# Mutational analysis of a nanobody against a CBS domain-containing protein

The target is a CBS domain-containing protein from Rhodospirillales, and the sequence shown may be a single domain of it.

Target sequence: MLISGVLAYKGHKIYEISPGASLREAASLLLEKNIGAVICSDGSGGIVGILSERDIARAFARMGTDMIALSVADAMSRDVVACAADDHVEEILEIMTETRCRHIPVVKDGEVLGLVSIGDLVKASKRST

The binder is a 124-residue nanobody (VHH), numbered sequentially rather than by an antibody scheme.

Starting sequence: QVQLQESGGGLVQAGESLRLSCAASGGTSSINVMGWFRQAPGKEREFVASINRRGTTLYAMDFVKGRFTISRDNSKNTLYLQMNSLKPEDTAVYYCAATTRRYIAMKESYYDYWGQGTQVTVSS

Here is the predicted structure of the unmutated complex.
């Protein structure tokens, strides 16, 4: 099964947030869209990071209420691993394990096509068996 | 042992273009991903862009806002970075990096092989 099949199933909506935005803005976006992670970029096609609910939780655990002053850039993961739409789901699952990345952007020709989670790929893997 | 050699750096005026090259030699059949990093004076080395054998690319946002294009020629084992509309803040040592890993990544620790760097200086 290809990553393109996972994108077709989950939908192609892409949510991005500026690295200069506040963690509160990021948390609001995650809640409003019912998503676990968001790509950090300015819409230029480049990526600077991934911000997840786990990252926000870590910021709170580390800083308590002082996290309110943090930006997305202060809390986001800069350890970005990317894949292509024609990559195989099983291969990307192995990569997620090796890198400990739970979310991987899908890219083509300098553009972001979507963001896949380990949960998305596990579901897709079960459908293929 | 894989060896990487950058070329094409130099002194240019703001608004001009440069094309960097990185020639790979020695055991290159195992290289999957190649990329560019840069280090400005007094700053940490940062990711610019990377590309795999299949042409999948990943760009950093902060300093590459549509002005830089990464490409590679697999038959020549050569990586390129086309840099247009150069600005003084693009002044840095540019490093070629490569890995046998099958995925594109921004973090330096995923890259196993590094060139010596080529200086790019952009004057106003």
């Amino acid at each position: 099964m290809l990553i393109s099949g996972v994108l077709a199933y989950k939908g192609h909506k892409i949510y991005e947030i500026s690295p200069g935005a506040s963690l509160r803005e990021a948390a609001s976006l995650l809640l409003e869209k019912n998503i676990g992670a968001v790509i950090c970029s300015d819409g230029s096609g480049g990526i600077v990071g991934i911000l997840s609910e786990r990252d926000i939780a870590r910021a709170f655990a580390r800083m308590g209420t002082d996290m309110i002053a943090l930006s997305v850039a202060d809390a986001m993961s800069r350890d970005v691993v990317a894949c292509a739409a024609d990559d195989h789901v099983e291969e990307i699952l192995e990569i997620m394990t090796e890198t400990r990345c739970r979310h991987i952007p899908v890219v083509k020709d300098g553009e972001v096509l979507g963001l896949v989670s380990i949960g998305d790929l596990v579901k897709a893997s079960k459908r293929s068996t | 042992q894989v060896q990487l050699q950058e070329s094409g750096g130099g002194l240019v005026q703001a608004g001009e273009s440069l094309r960097l090259s990185c020639a790979a030699s020695g055991g290159t059949s195992s290289i999957n991903v190649m990329g560019w990093f840069r280090q400005a004076p007094g700053k940490e080395r940062e990711f610019v862009a990377s590309i795999n054998r299949r042409g999948t690319t990943l760009y950093a946002m902060d300093f590459v806002k549509g002005r830089f294009t990464i490409s590679r020629d697999n038959s020549k084992n050569t990586l390129y970075l086309q840099m247009n509309s150069l600005k003084p803040e693009d002044t840095a040592v540019y490093y070629c990096a490569a890995t046998t890993r099958r995925y594109i990544a921004m973090k330096e620790s995923y890259y196993d092989y590094w060139g010596q760097g080529t200086q790019v200086t952009v004057s106003s």

The site on the target spans strand residues including V81, A82, A84 and V107, helix residues including E91, I95 and T99, and loops carrying I47, D79, D86, D87 and G110. The nanobody meets it mainly through CDR2 and CDR3. All complexes described here are models, and every outcome is a prediction drawn from them, not a measurement.

Each step mutates the reference, the best design so far, and is compared with it. The starting sequence is the first reference.

## Step 1: I104L

I104L, in CDR3, is predicted to be neutral. Both residues form a backbone hydrogen bond with target A82, so exchanging these similar hydrophobic side chains leaves the main contact intact. The reference keeps I104.

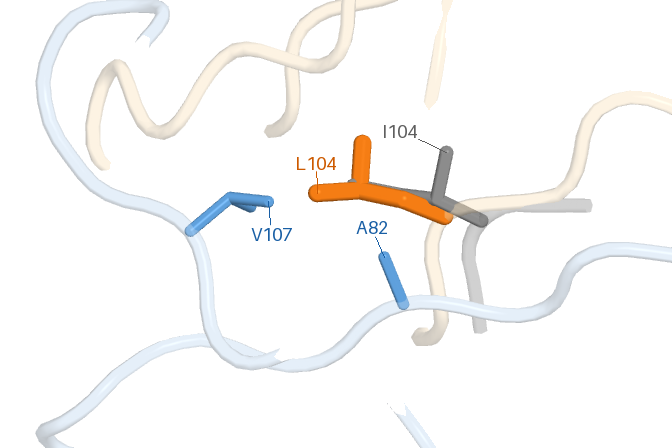
I104L beside target A82 and V107, with the old side chain in gray, the new one in orange and target residues in blue. In every panel, a dashed line is a polar contact in that particular model; only those that persist from model to model count as bonds in the text.

## Step 2: T57P

With T57P in CDR2, the modelled interaction gets weaker. Proline rests against target D109 and G110 but cannot donate the hydrogen bond that threonine makes to the G110 backbone. Binder L58 and R102 also lose their packing on target A82 and I95, respectively. These losses may contribute, and the mutation is dropped.

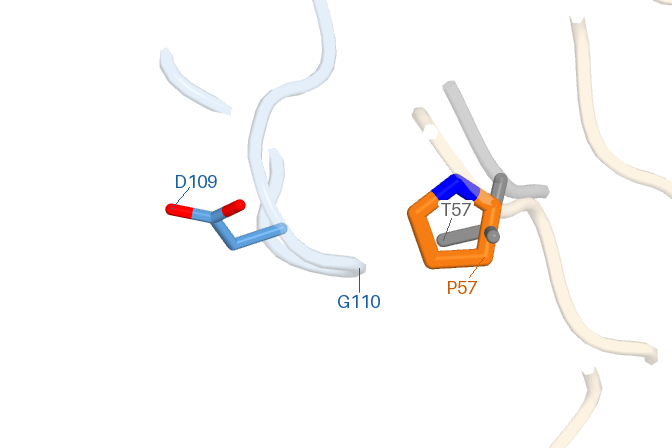
T57P with target D109 and G110.

## Step 3: R102Y and I104F

Together, the CDR3 mutations R102Y and I104F are predicted to be deleterious. Y102 gives up arginine's salt bridges with target E94 and E98, instead touching E91 and I95 and hydrogen bonding to the E91 backbone. F104 keeps the backbone bond and spreads across target A82, C83, A84 and V107. The added packing may not repay the lost charge pairing, although the two effects cannot be separated. Neither is kept.

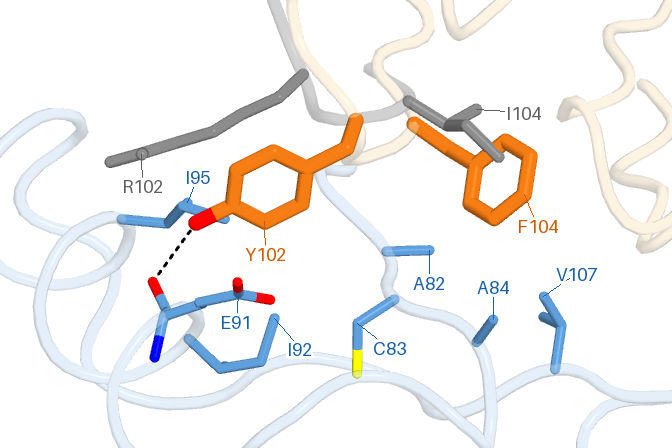
R102Y and I104F with target A82, C83, A84, E91, I95 and V107.

## Step 4: R102N and Y110F

Pairing R102N with Y110F, both in CDR3, weakens the modelled interaction. The short, neutral N102 loses both salt bridges and only grazes target I95. F110 still touches target T99 but, lacking a hydroxyl, loses the hydrogen bond to D79. Either loss could be responsible, and the reference stands.

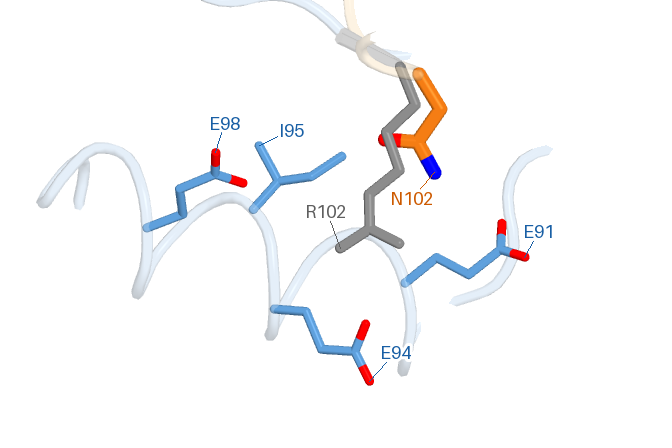
R102N with target E91, E94, I95 and E98.

## Step 5: I104R

I104R is predicted to be strongly deleterious and is discarded. The complex cannot be modelled reliably, so no new contacts can be assigned. Plausibly, a long, charged side chain fits poorly against the largely nonpolar strand around target A82.

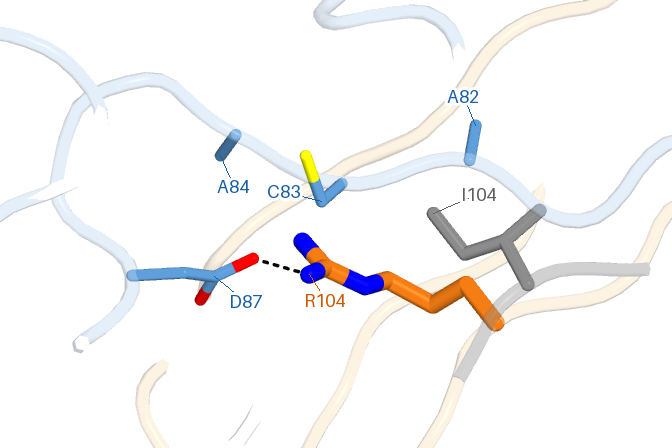
I104R with target A82, C83, A84 and D87.

## Step 6: R54G

R54G, in CDR2, makes the modelled interaction much weaker. Arginine forms salt bridges with target D86 and D87, whereas glycine holds no stable contact. Binder R102 also shifts from target E94 to E91 and leaves I95. Losing the positive charge at the aspartate pair is the likeliest cause, and R54 stays.

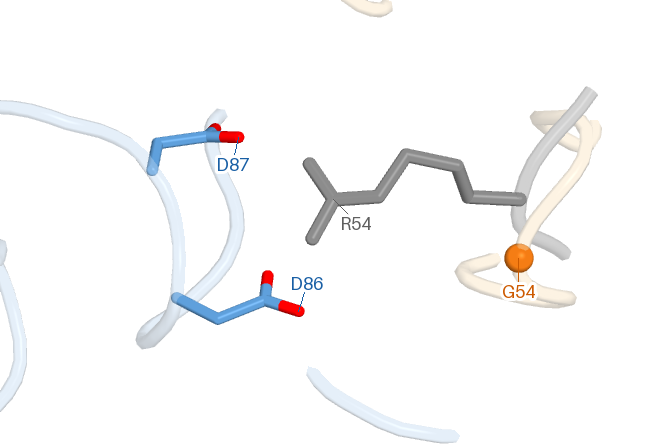
R54G with target D86 and D87.

## Step 7: Y59N and I104R

Combining Y59N in CDR2 with I104R is predicted to be strongly deleterious. In the reference, Y59 makes a backbone hydrogen bond with target I47 and lies against G110, but the variant has no dependable binding geometry. I104R alone has the same effect, so the role of Y59N is unresolved. Both are discarded.

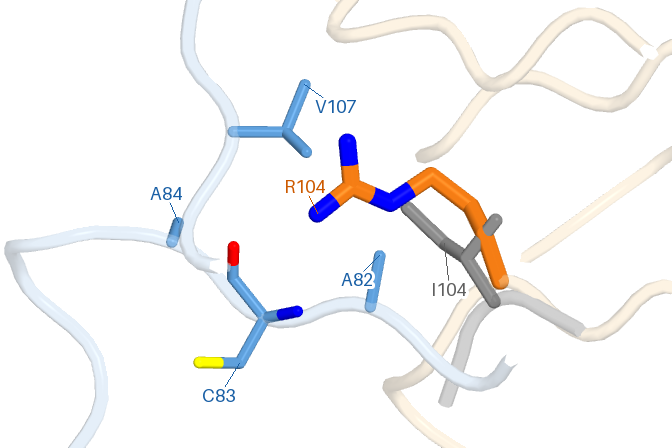
I104R with target A82, C83, A84 and V107.

## Step 8: Y59K

Under Y59K, the modelled interaction gets much weaker, and the binder's placement is again uncertain. Lysine could in principle keep the backbone bond to target I47, which suggests that the tyrosine side chain matters, perhaps as a flat surface against target G110. Y59 is retained.

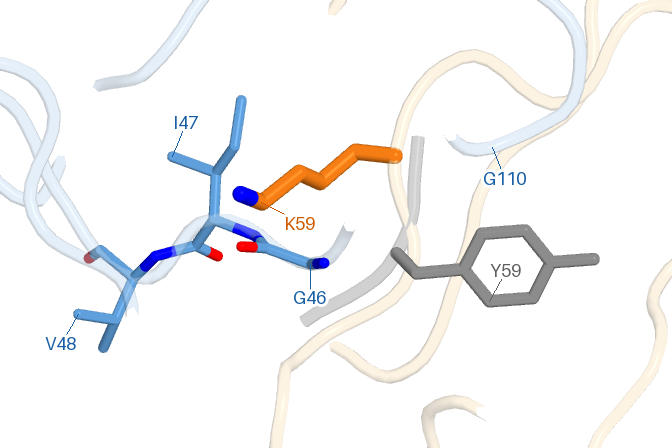
Y59K, overlaid on the reference pose, with target G46, I47, V48 and G110.

## Step 9: T57P and Y110R

T57P with Y110R is predicted to be beneficial. P57 again trades its hydrogen bond for packing on target G110. R110 replaces tyrosine's hydrogen bond to target D79 with a salt bridge, keeps touching T99 and also reaches V81. Because T57P alone is unfavorable, the gain points to arginine, whose charged tip and aliphatic stem appear to suit this mixed patch. Both mutations enter the reference.

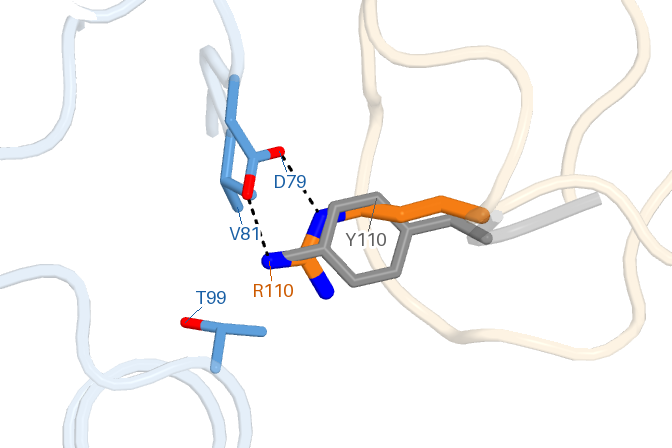
Y110R with target D79, V81 and T99.

## Step 10: I104L

On the updated reference, I104L strengthens the modelled interaction. Both isoleucine and leucine pack against target A82 and bond to its backbone. Elsewhere, binder L58 regains contact with A82, and P57 moves from target G110 to D109. The contacts do not clearly explain the difference from step 1, but the effect evidently depends on the surrounding sequence. L104 is carried forward.

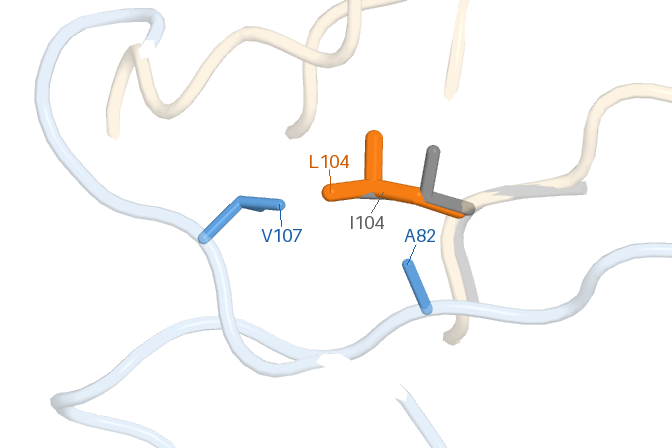
I104L with target A82 and V107.

## Step 11: P57D and Y103N

P57D and the CDR3 mutation Y103N are jointly predicted to be strongly deleterious. D57 restores a hydrogen bond to the target G110 backbone but brings negative charge near D109. N103 still touches target V81 and I95 but loses T99, and a small amide probably covers this patch less well than a ring. Either mutation could dominate, and neither is adopted.

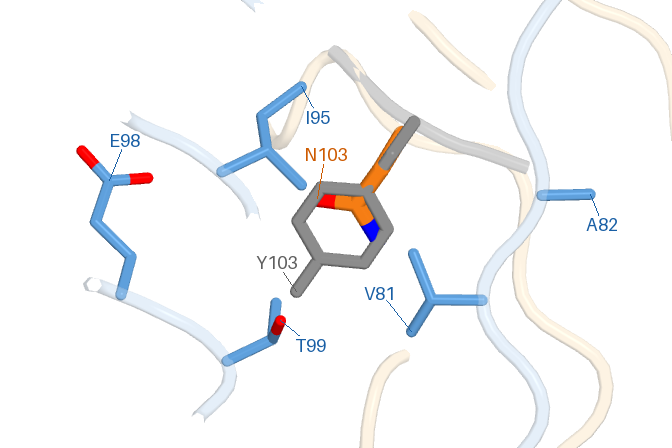
Y103N with target V81, A82, I95, E98 and T99.

## Step 12: N52D

N52D, in CDR2, leaves the modelled interaction essentially unchanged. Asparagine only brushes target A84, and aspartate makes no lasting contact, consistent with a peripheral position. The reference keeps N52.

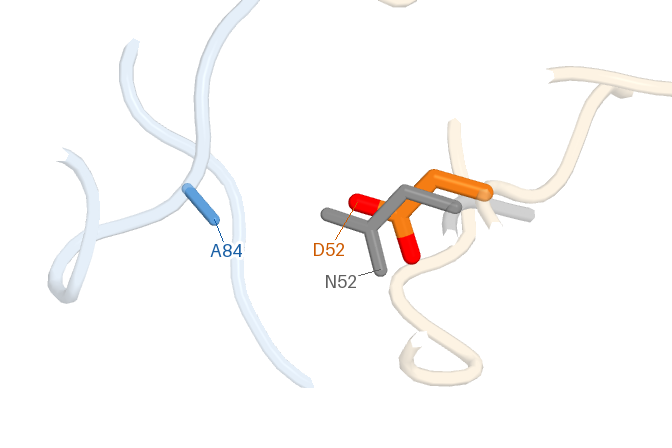
N52D with target A84.

## Step 13: K107R

The CDR3 mutation K107R is predicted to be neutral. Arginine preserves lysine's packing on target D79 and adds a salt bridge to it. Binder R110 already pairs with that aspartate, so a second partner may add little. K107 remains.

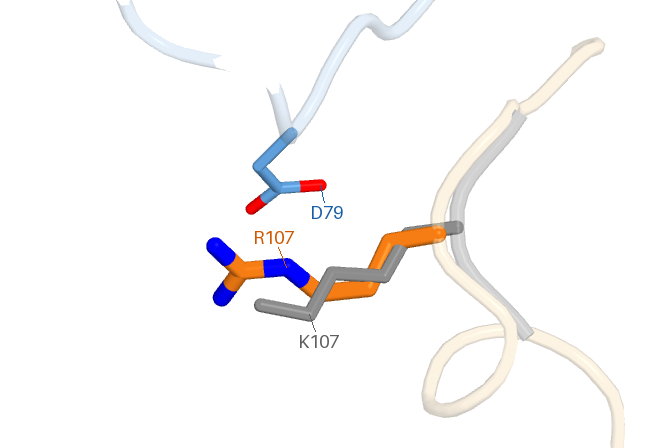
K107R with target D79.

## Step 14: K107S and R110Y

When K107S is combined with R110Y, the modelled interaction gets much weaker. S107 touches and hydrogen bonds to target D79, while Y110 contacts only V81, losing T99 and the D79 salt bridge. Removing both positive charges beside this aspartate is a likely cause, though their shares are unknown. The pair is rejected.

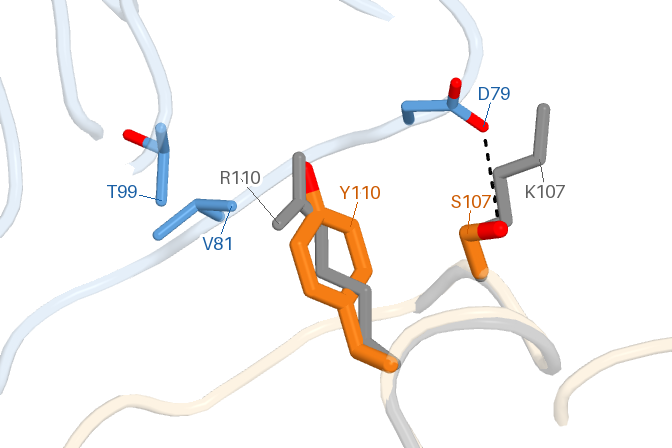
K107S and R110Y with target D79, V81 and T99.

## Step 15: R102L

R102L is predicted to be deleterious. In the current reference, arginine forms a salt bridge with target E91, whereas leucine makes only glancing contact with I95. This single mutation supports what steps 3 and 4 suggest, that the acidic helix favors a long, positive side chain. R102 stays.

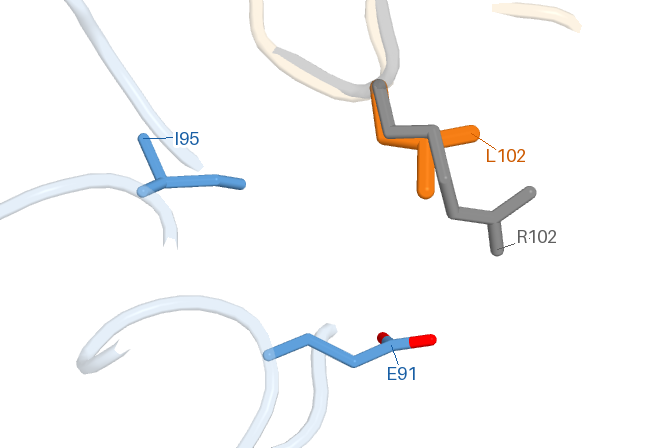
R102L with target E91 and I95.

## Step 16: N52W and P57F

Introducing N52W and P57F greatly weakens the modelled interaction. W52 lies against target C83 and A84, and F57 touches D109 and G110, adding a backbone hydrogen bond to G110. However, binder R54, T56 and L104 lose their packing on target D86, A84 and A82, respectively. One or both rings may displace these neighbors, and neither is kept.

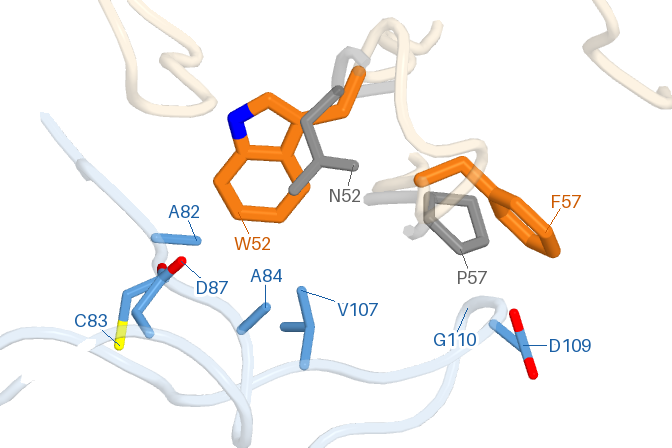
N52W and P57F with target A82, C83, A84, D87, V107, D109 and G110.

## Best design and target preferences

The best design is the reference from step 10, carrying T57P, I104L and Y110R. Its interface is modelled with confidence, and its predicted interaction is much stronger than that of the starting nanobody.

Final sequence: QVQLQESGGGLVQAGESLRLSCAASGGTSSINVMGWFRQAPGKEREFVASINRRGTPLYAMDFVKGRFTISRDNSKNTLYLQMNSLKPEDTAVYYCAATTRRYLAMKESRYDYWGQGTQVTVSS

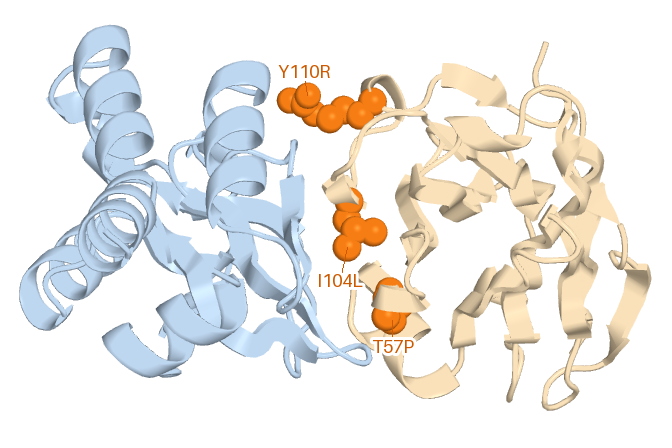
The final complex, with the target in pale blue, the binder in pale orange and side chains that differ from the start as orange spheres.

The predictions favor arginine at three acidic spots: binder R54 at target D86 and D87, R102 at the helix bearing E91, and R110 at D79. Between them, binder L104 and M106 form backbone hydrogen bonds with target A82 and V80, and position 104 appears to suit a medium-sized aliphatic side chain. Tyrosine is favored at binder position 59, against target G110, and probably at 103, over target V81, I95 and T99, although that position is only mutated alongside another. Binder positions 52 and 107 tolerate the conservative changes tried, and P57 has no demonstrated benefit of its own.

The models argue against removing the three arginines, placing positive charge at binder position 59 or 104, or installing large rings at 52 and 57 together. On this target, added contacts alone do not ensure a stronger predicted interaction, particularly when they cost an existing salt bridge or neighboring packing.